Engineer: The target is an archaeal BRCT domain-containing protein, possibly just one domain of it: MVSVGYITIKIKNSKWYFENIRRRSILGTKKFLYVGEIQDPIKGKMEIEVMAKNTIDLKKIVKAYILRLL

The starting binder is a nanobody: QVQLVETGGGLVQAGGSLRLSCAASGNIFRIVSMGWFRQAPGKQRELVAAIYRNGATEYADSVKGRFTISRDNTKGSVYLQMNSLKPEDTAVYYCAARALIIPGLIARYWGRGTQVTVSS

Folding the sequences together gives this model.
């Protein structure tokens, strides 16, 4: 896997981080598998795996996940 | 939303056997796979065995032919039968579950771990 770093997701007055991101290509697709951790204020670090075309698509999917946590 | 509890760890002599159990509770309908990882002191956590919803299994090369993963679909439980144990199998064994949360996103949950110690 290849390191990607982190992304920031803003939701109203809160900042959320998806950190320690690693990715690999998914054979036969134009998508990547991104693996990393979200820091939840209550539950702590939560590991997730996300299939996304790029980091823009990744941010959209991770934002949808965070909104379900609220 | 998924809690995992491991049991069955302990001390065993080389050549012996142990059976690990993992009970899942909470929102278990969303689980797409379960498995066992292990971590020895000074080593990275490694996959030992996985079982998928469709019954397919995966094993680390180091345990093939000695370890068997199985699932009780009626109880939401997963098991690891460990035979022909070696001192190199000494580690903390963690149950893990992967759950589909939204399209394209899987969350991973971990148990607290159970110690397995194999003496010479």

How does it sit, numbering each chain sequentially rather than by an antibody scheme?

Analyst: All structures and binding effects here are computed, and would need experiments to confirm them. The binder's CDR3 runs along a target strand, with G104, I106 and R108 making backbone hydrogen bonds to target M51, E49 and E47, respectively. Binder R98 and R108 form salt bridges with target E49, while framework W110 hydrogen-bonds to target E47. Binder I101 and I102 lie against a target helix, and L105 touches both helix and strand.

Engineer: The first trial is I102L, where isoleucine touches target I61, A64, Y65 and R68. What is the expected effect on binding?

Analyst: Essentially none is expected, so the starting design remains the incumbent, our best so far. Leucine loses target I61 but keeps the other helix contacts, which apparently suffice.

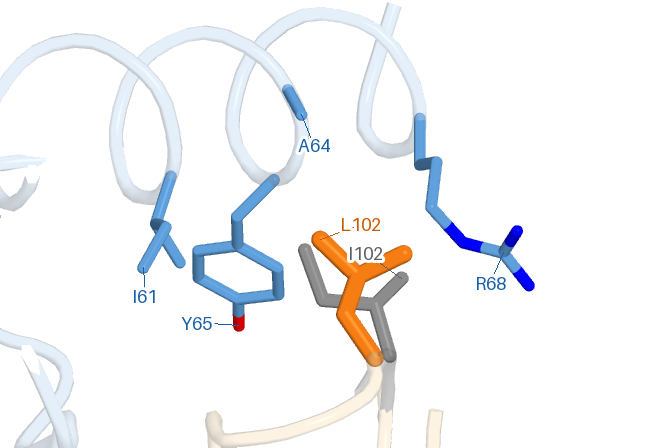
Binder edit I102L, with the old side chain gray, the new one orange, and target I61, A64, Y65 and R68 blue. Each close-up shows one of several predicted models, with close polar atoms joined by dashes; the text counts only contacts that most of the models share.

Engineer: R108M replaces an arginine that rests on target E47 and pairs with E49. My budget only covers improvements. Does it qualify?

Analyst: It doesn't; predicted binding drops sharply. Methionine keeps the backbone bond and packing with target E47, but the salt bridge goes, as does binder I106's packing against E49. The positive charge probably matters.

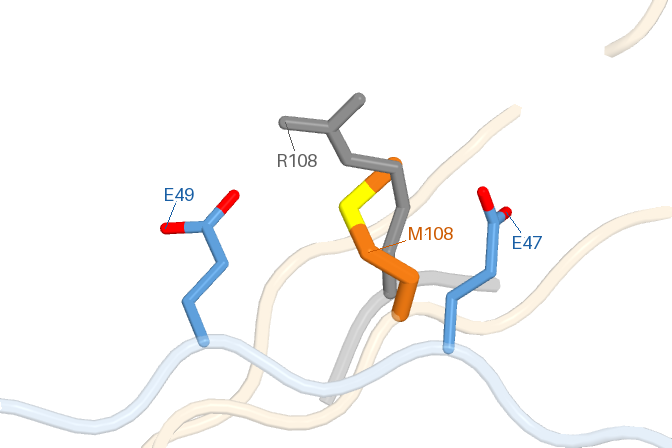
Binder edit R108M beside target E47 and E49.

Engineer: Binder L105 nestles among target I48, V50, I61 and Y65. Should I prioritize L105S?

Analyst: No, predicted binding falls steeply, and the variant cannot be placed reliably. Serine is probably too small and polar to fill this hydrophobic pocket between strand and helix.

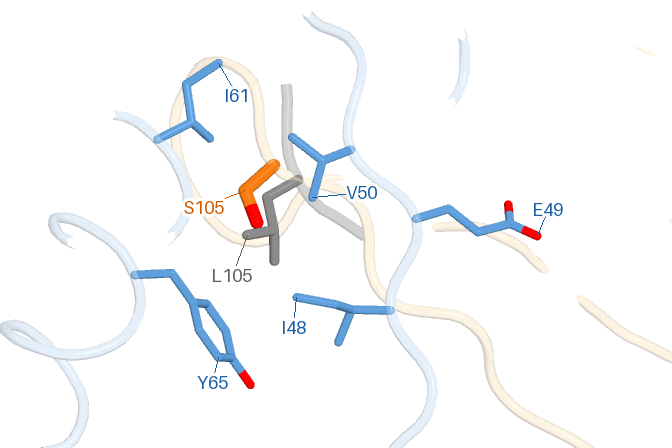
Binder edit L105S among target I48, E49, V50, I61 and Y65.

Engineer: Binder I106 lies against target E49 and bonds to its backbone. Is I106L expected to increase affinity?

Analyst: No, a decrease is expected. Leucine keeps the backbone bond but loses the packing, suggesting that shape matters here beyond hydrophobicity.

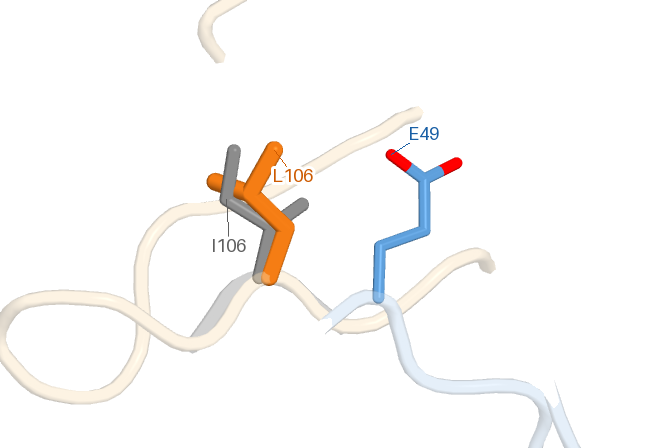
Binder edit I106L beside target E49.

Engineer: R98H changes the other arginine paired with target E49. What effect should I expect?

Analyst: Much weaker predicted binding, with no dependable bound arrangement. Histidine is shorter and mostly neutral, so it probably cannot replace the salt bridge.

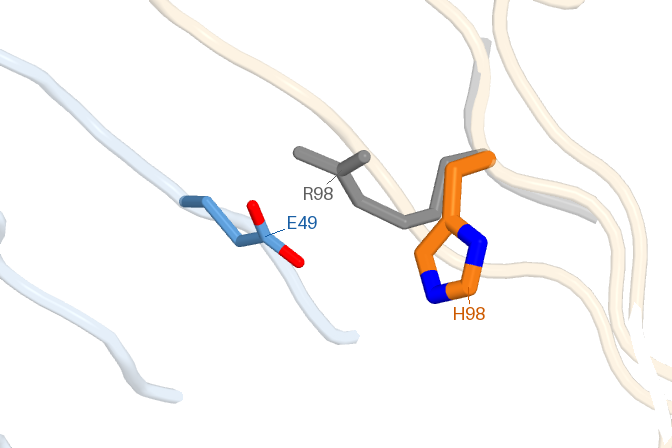
Binder variant R98H laid onto the earlier design's pose, beside target E49.

Engineer: Binder A107 only grazes target E47 and I48. Does A107R qualify for my budget?

Analyst: It does; predicted binding goes up, and this becomes the incumbent. Arginine lies against target M46 and I48 and hydrogen-bonds to Y65. Its long stem seems to cover hydrophobic surface that alanine leaves open, while its tip finds a polar partner.

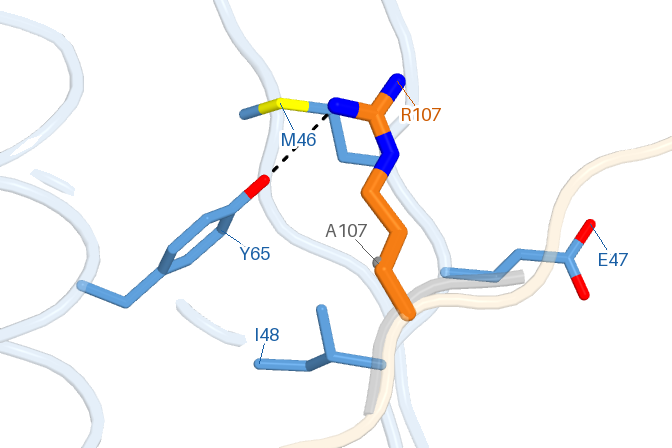
Binder edit A107R with target M46, E47, I48 and Y65.

Engineer: R107S replaces that new arginine, with its contacts to target M46, I48 and Y65. Is it a priority?

Analyst: No, modelled binding falls far below the incumbent's. Serine hydrogen-bonds to the backbone of target E47, which apparently cannot make up for losing arginine's reach.

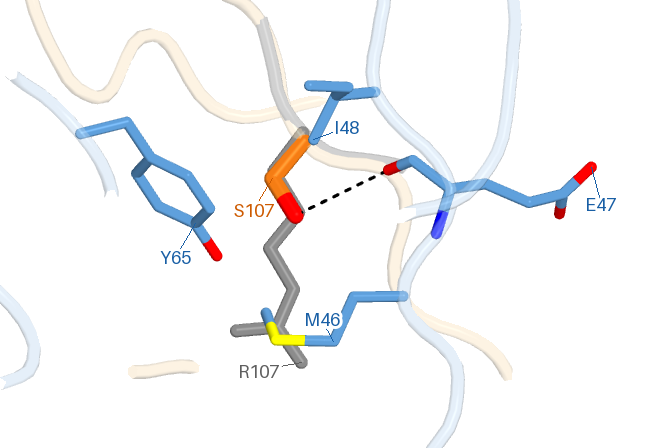
Binder edit R107S with target M46, E47, I48 and Y65.

Engineer: Binder G104 makes a backbone bond with target M51. Should G104P raise affinity?

Analyst: No, a large decrease is expected. Proline touches target M51 and I61, but has no amide hydrogen to donate, and the backbone bond disappears. Among other shifts, binder R107 loses its bond to target Y65, and binder R108 approaches the like-charged target R22. Disrupted strand pairing is a likely cause.

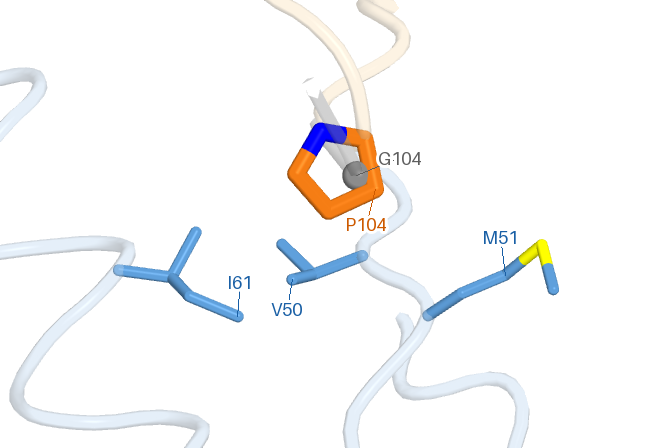
Binder edit G104P near target V50, M51 and I61.

Engineer: In the incumbent, binder I102 touches target A64, Y65 and R68. What is the short answer on I102V?

Analyst: It is expected to diminish binding. Valine keeps target Y65 and R68 but loses A64. Since leucine retains that contact and is tolerated, side-chain length may be what counts.

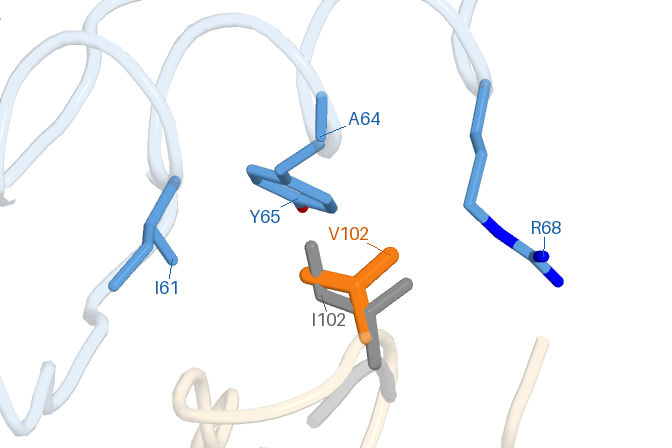
Binder edit I102V against target I61, A64, Y65 and R68.

Engineer: I106S replaces the isoleucine resting on target E49. Does it earn a place in the budget?

Analyst: It doesn't; computed binding goes far down, and the binder's placement becomes uncertain. Serine may offer too little bulk to support the paired strand.

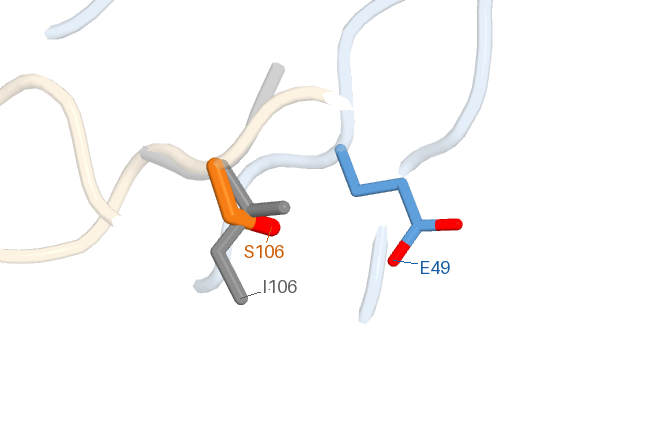
Binder edit I106S beside target E49.

Engineer: Should I prioritize I106N, at that same contact with target E49?

Analyst: No, predicted binding falls. Asparagine keeps only the backbone bond. Binder R98 gains packing on target E49, and binder R108 gains packing and a salt bridge with target E47, but these apparently fail to compensate.

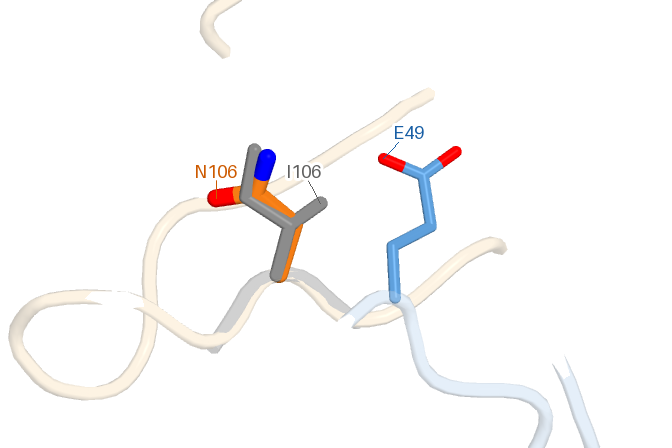
Binder edit I106N next to target E49.

Engineer: G104F changes the glycine bonded to target M51. Is an increase in affinity expected?

Analyst: No appreciable change is expected, and the incumbent stays. Phenylalanine preserves the backbone bond and adds packing against target M51, without evident benefit. Taken with proline, this suggests the bond matters more than side-chain size.

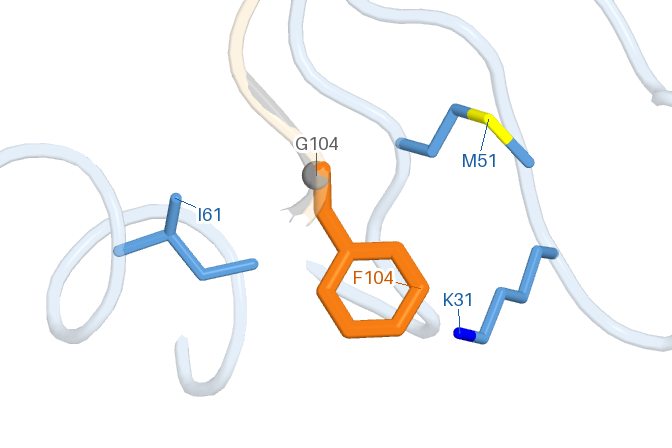
Binder edit G104F near target K31, M51 and I61.

Engineer: What should I report for I106T, again replacing the isoleucine that lies on target E49?

Analyst: Report an expected loss of binding. Threonine holds the backbone bond but loses the packing, although binder R98 now presses against target E49. It branches at the beta carbon as isoleucine does, so branching alone seems insufficient.

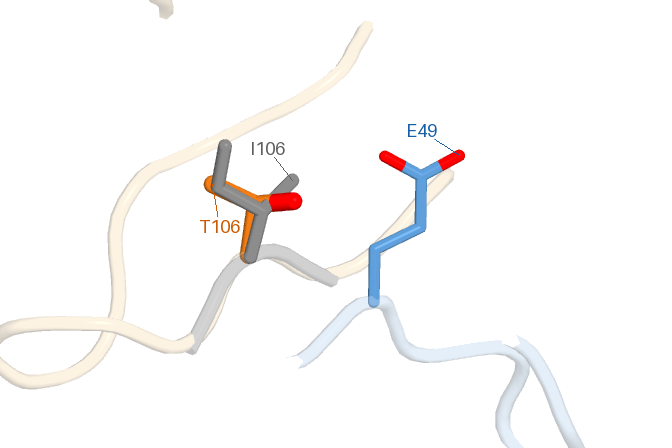
Binder edit I106T with target E49.

Engineer: R98Y swaps an arginine salt-bridged to target E49 for tyrosine. Does it qualify as an improvement?

Analyst: No, predicted binding drops greatly, and no trustworthy pose emerges. As with histidine, a ring seems a poor substitute for a long, positively charged side chain.

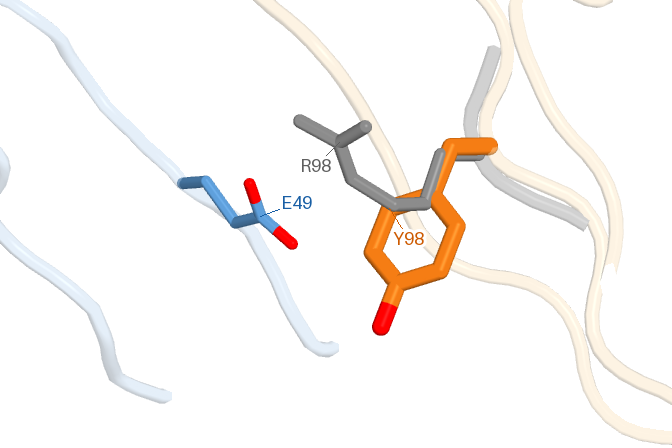
Binder variant R98Y laid onto the earlier design's pose, beside target E49.

Engineer: I106Q puts glutamine where isoleucine meets target E49. Does it deserve priority?

Analyst: No, modelled binding falls sharply. The backbone bond survives without the packing. Binder R108 gains contact with target E47, but binder R107 loses its hydrogen bond to target Y65, which may explain why glutamine fares worse than asparagine.

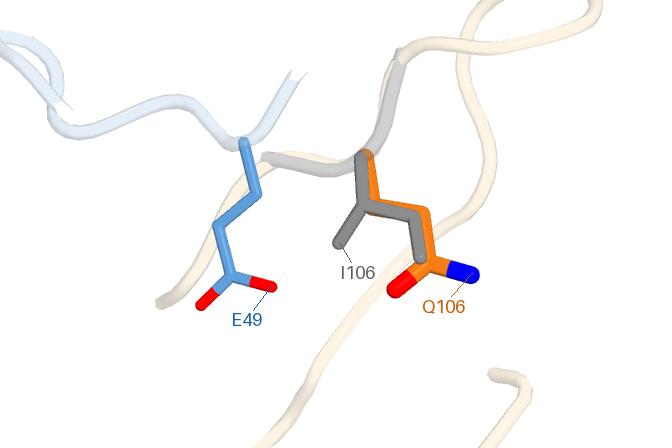
Binder edit I106Q alongside target E49.

Engineer: Binder R108 bonds to the backbone of target E47 and pairs with E49. Is R108T expected to raise affinity?

Analyst: No, a decrease is expected. Threonine retains the backbone bond but loses the salt bridge, as methionine does, again pointing to the charge.

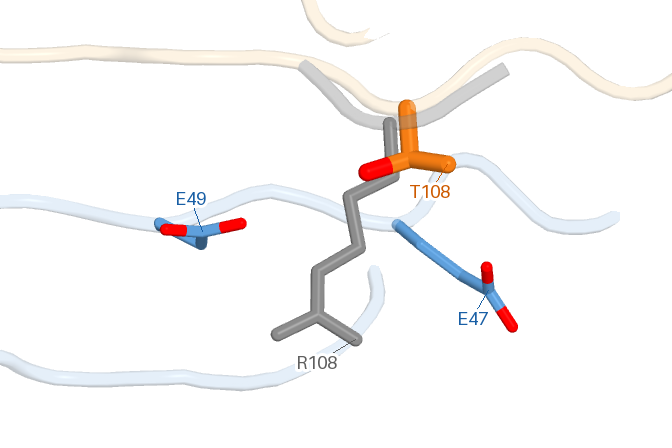
Binder edit R108T beside target E47 and E49.

Engineer: Binder I101 rests against target Y65. What is the expected effect of I101E?

Analyst: It is expected to enhance binding, and joins A107R in the incumbent. Glutamate keeps the packing on target Y65 and adds a hydrogen bond to it. Binder R30 also no longer sits close to the like-charged target R68. Either change could contribute.

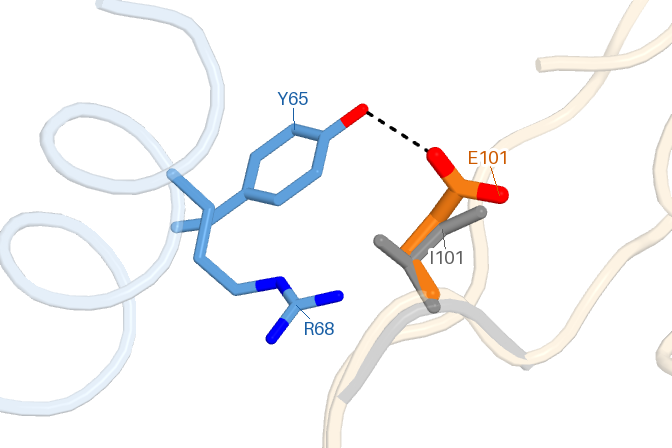
Binder edit I101E near target Y65 and R68.

Engineer: L105W replaces the leucine among target I48, V50, I61 and Y65. Does it make the budget?

Analyst: It doesn't; predicted binding goes far down, leaving no reliable pose. Tryptophan is probably too bulky. With serine also disfavored, the pocket appears to select for both size and hydrophobicity.

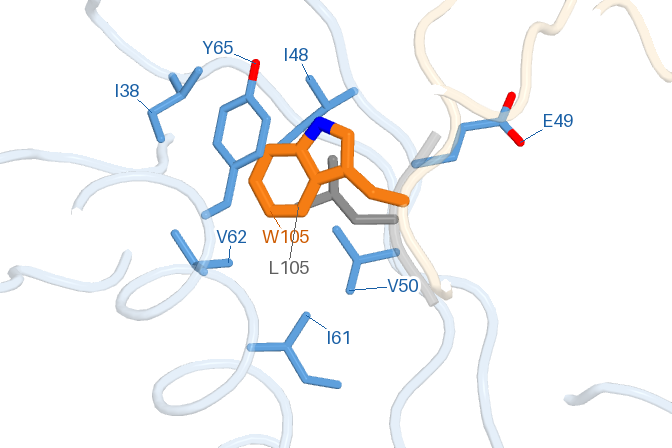
Binder edit L105W among target I38, I48, E49, V50, I61, V62 and Y65.

Engineer: Binder R107 covers target M46 and I48 and bonds to Y65. Should I prioritize R107Q?

Analyst: No, predicted binding falls. Glutamine keeps target I48 and the Y65 bond but loses M46, and binder E101 loses its own bond to Y65. Arginine's extra length plausibly supports both contacts.

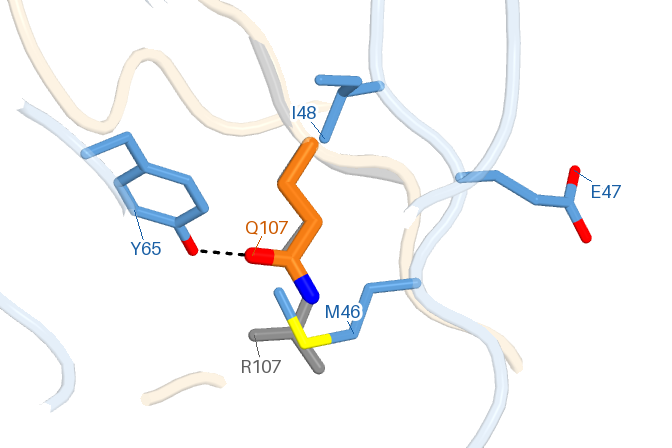
Binder edit R107Q with target M46, E47, I48 and Y65.

Engineer: Which design is best overall?

Analyst: A107R/I101E, which has a confidently modelled interface and far better predicted binding than the start: QVQLVETGGGLVQAGGSLRLSCAASGNIFRIVSMGWFRQAPGKQRELVAAIYRNGATEYADSVKGRFTISRDNTKGSVYLQMNSLKPEDTAVYYCAARALEIPGLIRRYWGRGTQVTVSS

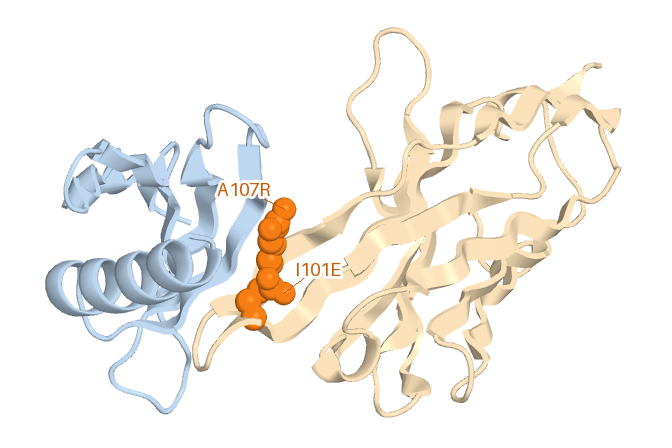
The final complex, with the target pale blue, the binder pale orange, and the A107R/I101E side chains as orange spheres.

Engineer: So what does this target want from a binder?

Analyst: The predictions favor a CDR3 that pairs with the target strand through the backbones of binder positions 104, 106 and 108, with arginines at 98 and 108 meeting target E49. They favor leucine at binder 105 for the hydrophobic pocket, and isoleucine at 106 over every replacement tried. Arginine at binder 107 spans target M46, I48 and Y65, and glutamate at binder 101 gives that tyrosine another hydrogen-bond partner.

There is some freedom at binder 102, which accepts isoleucine or leucine, and at 104, which accepts glycine or phenylalanine. The predictions argue against proline at 104, removing the charge at 98 or 108, shortening 102 or 107, and putting a small polar or very bulky side chain at 105.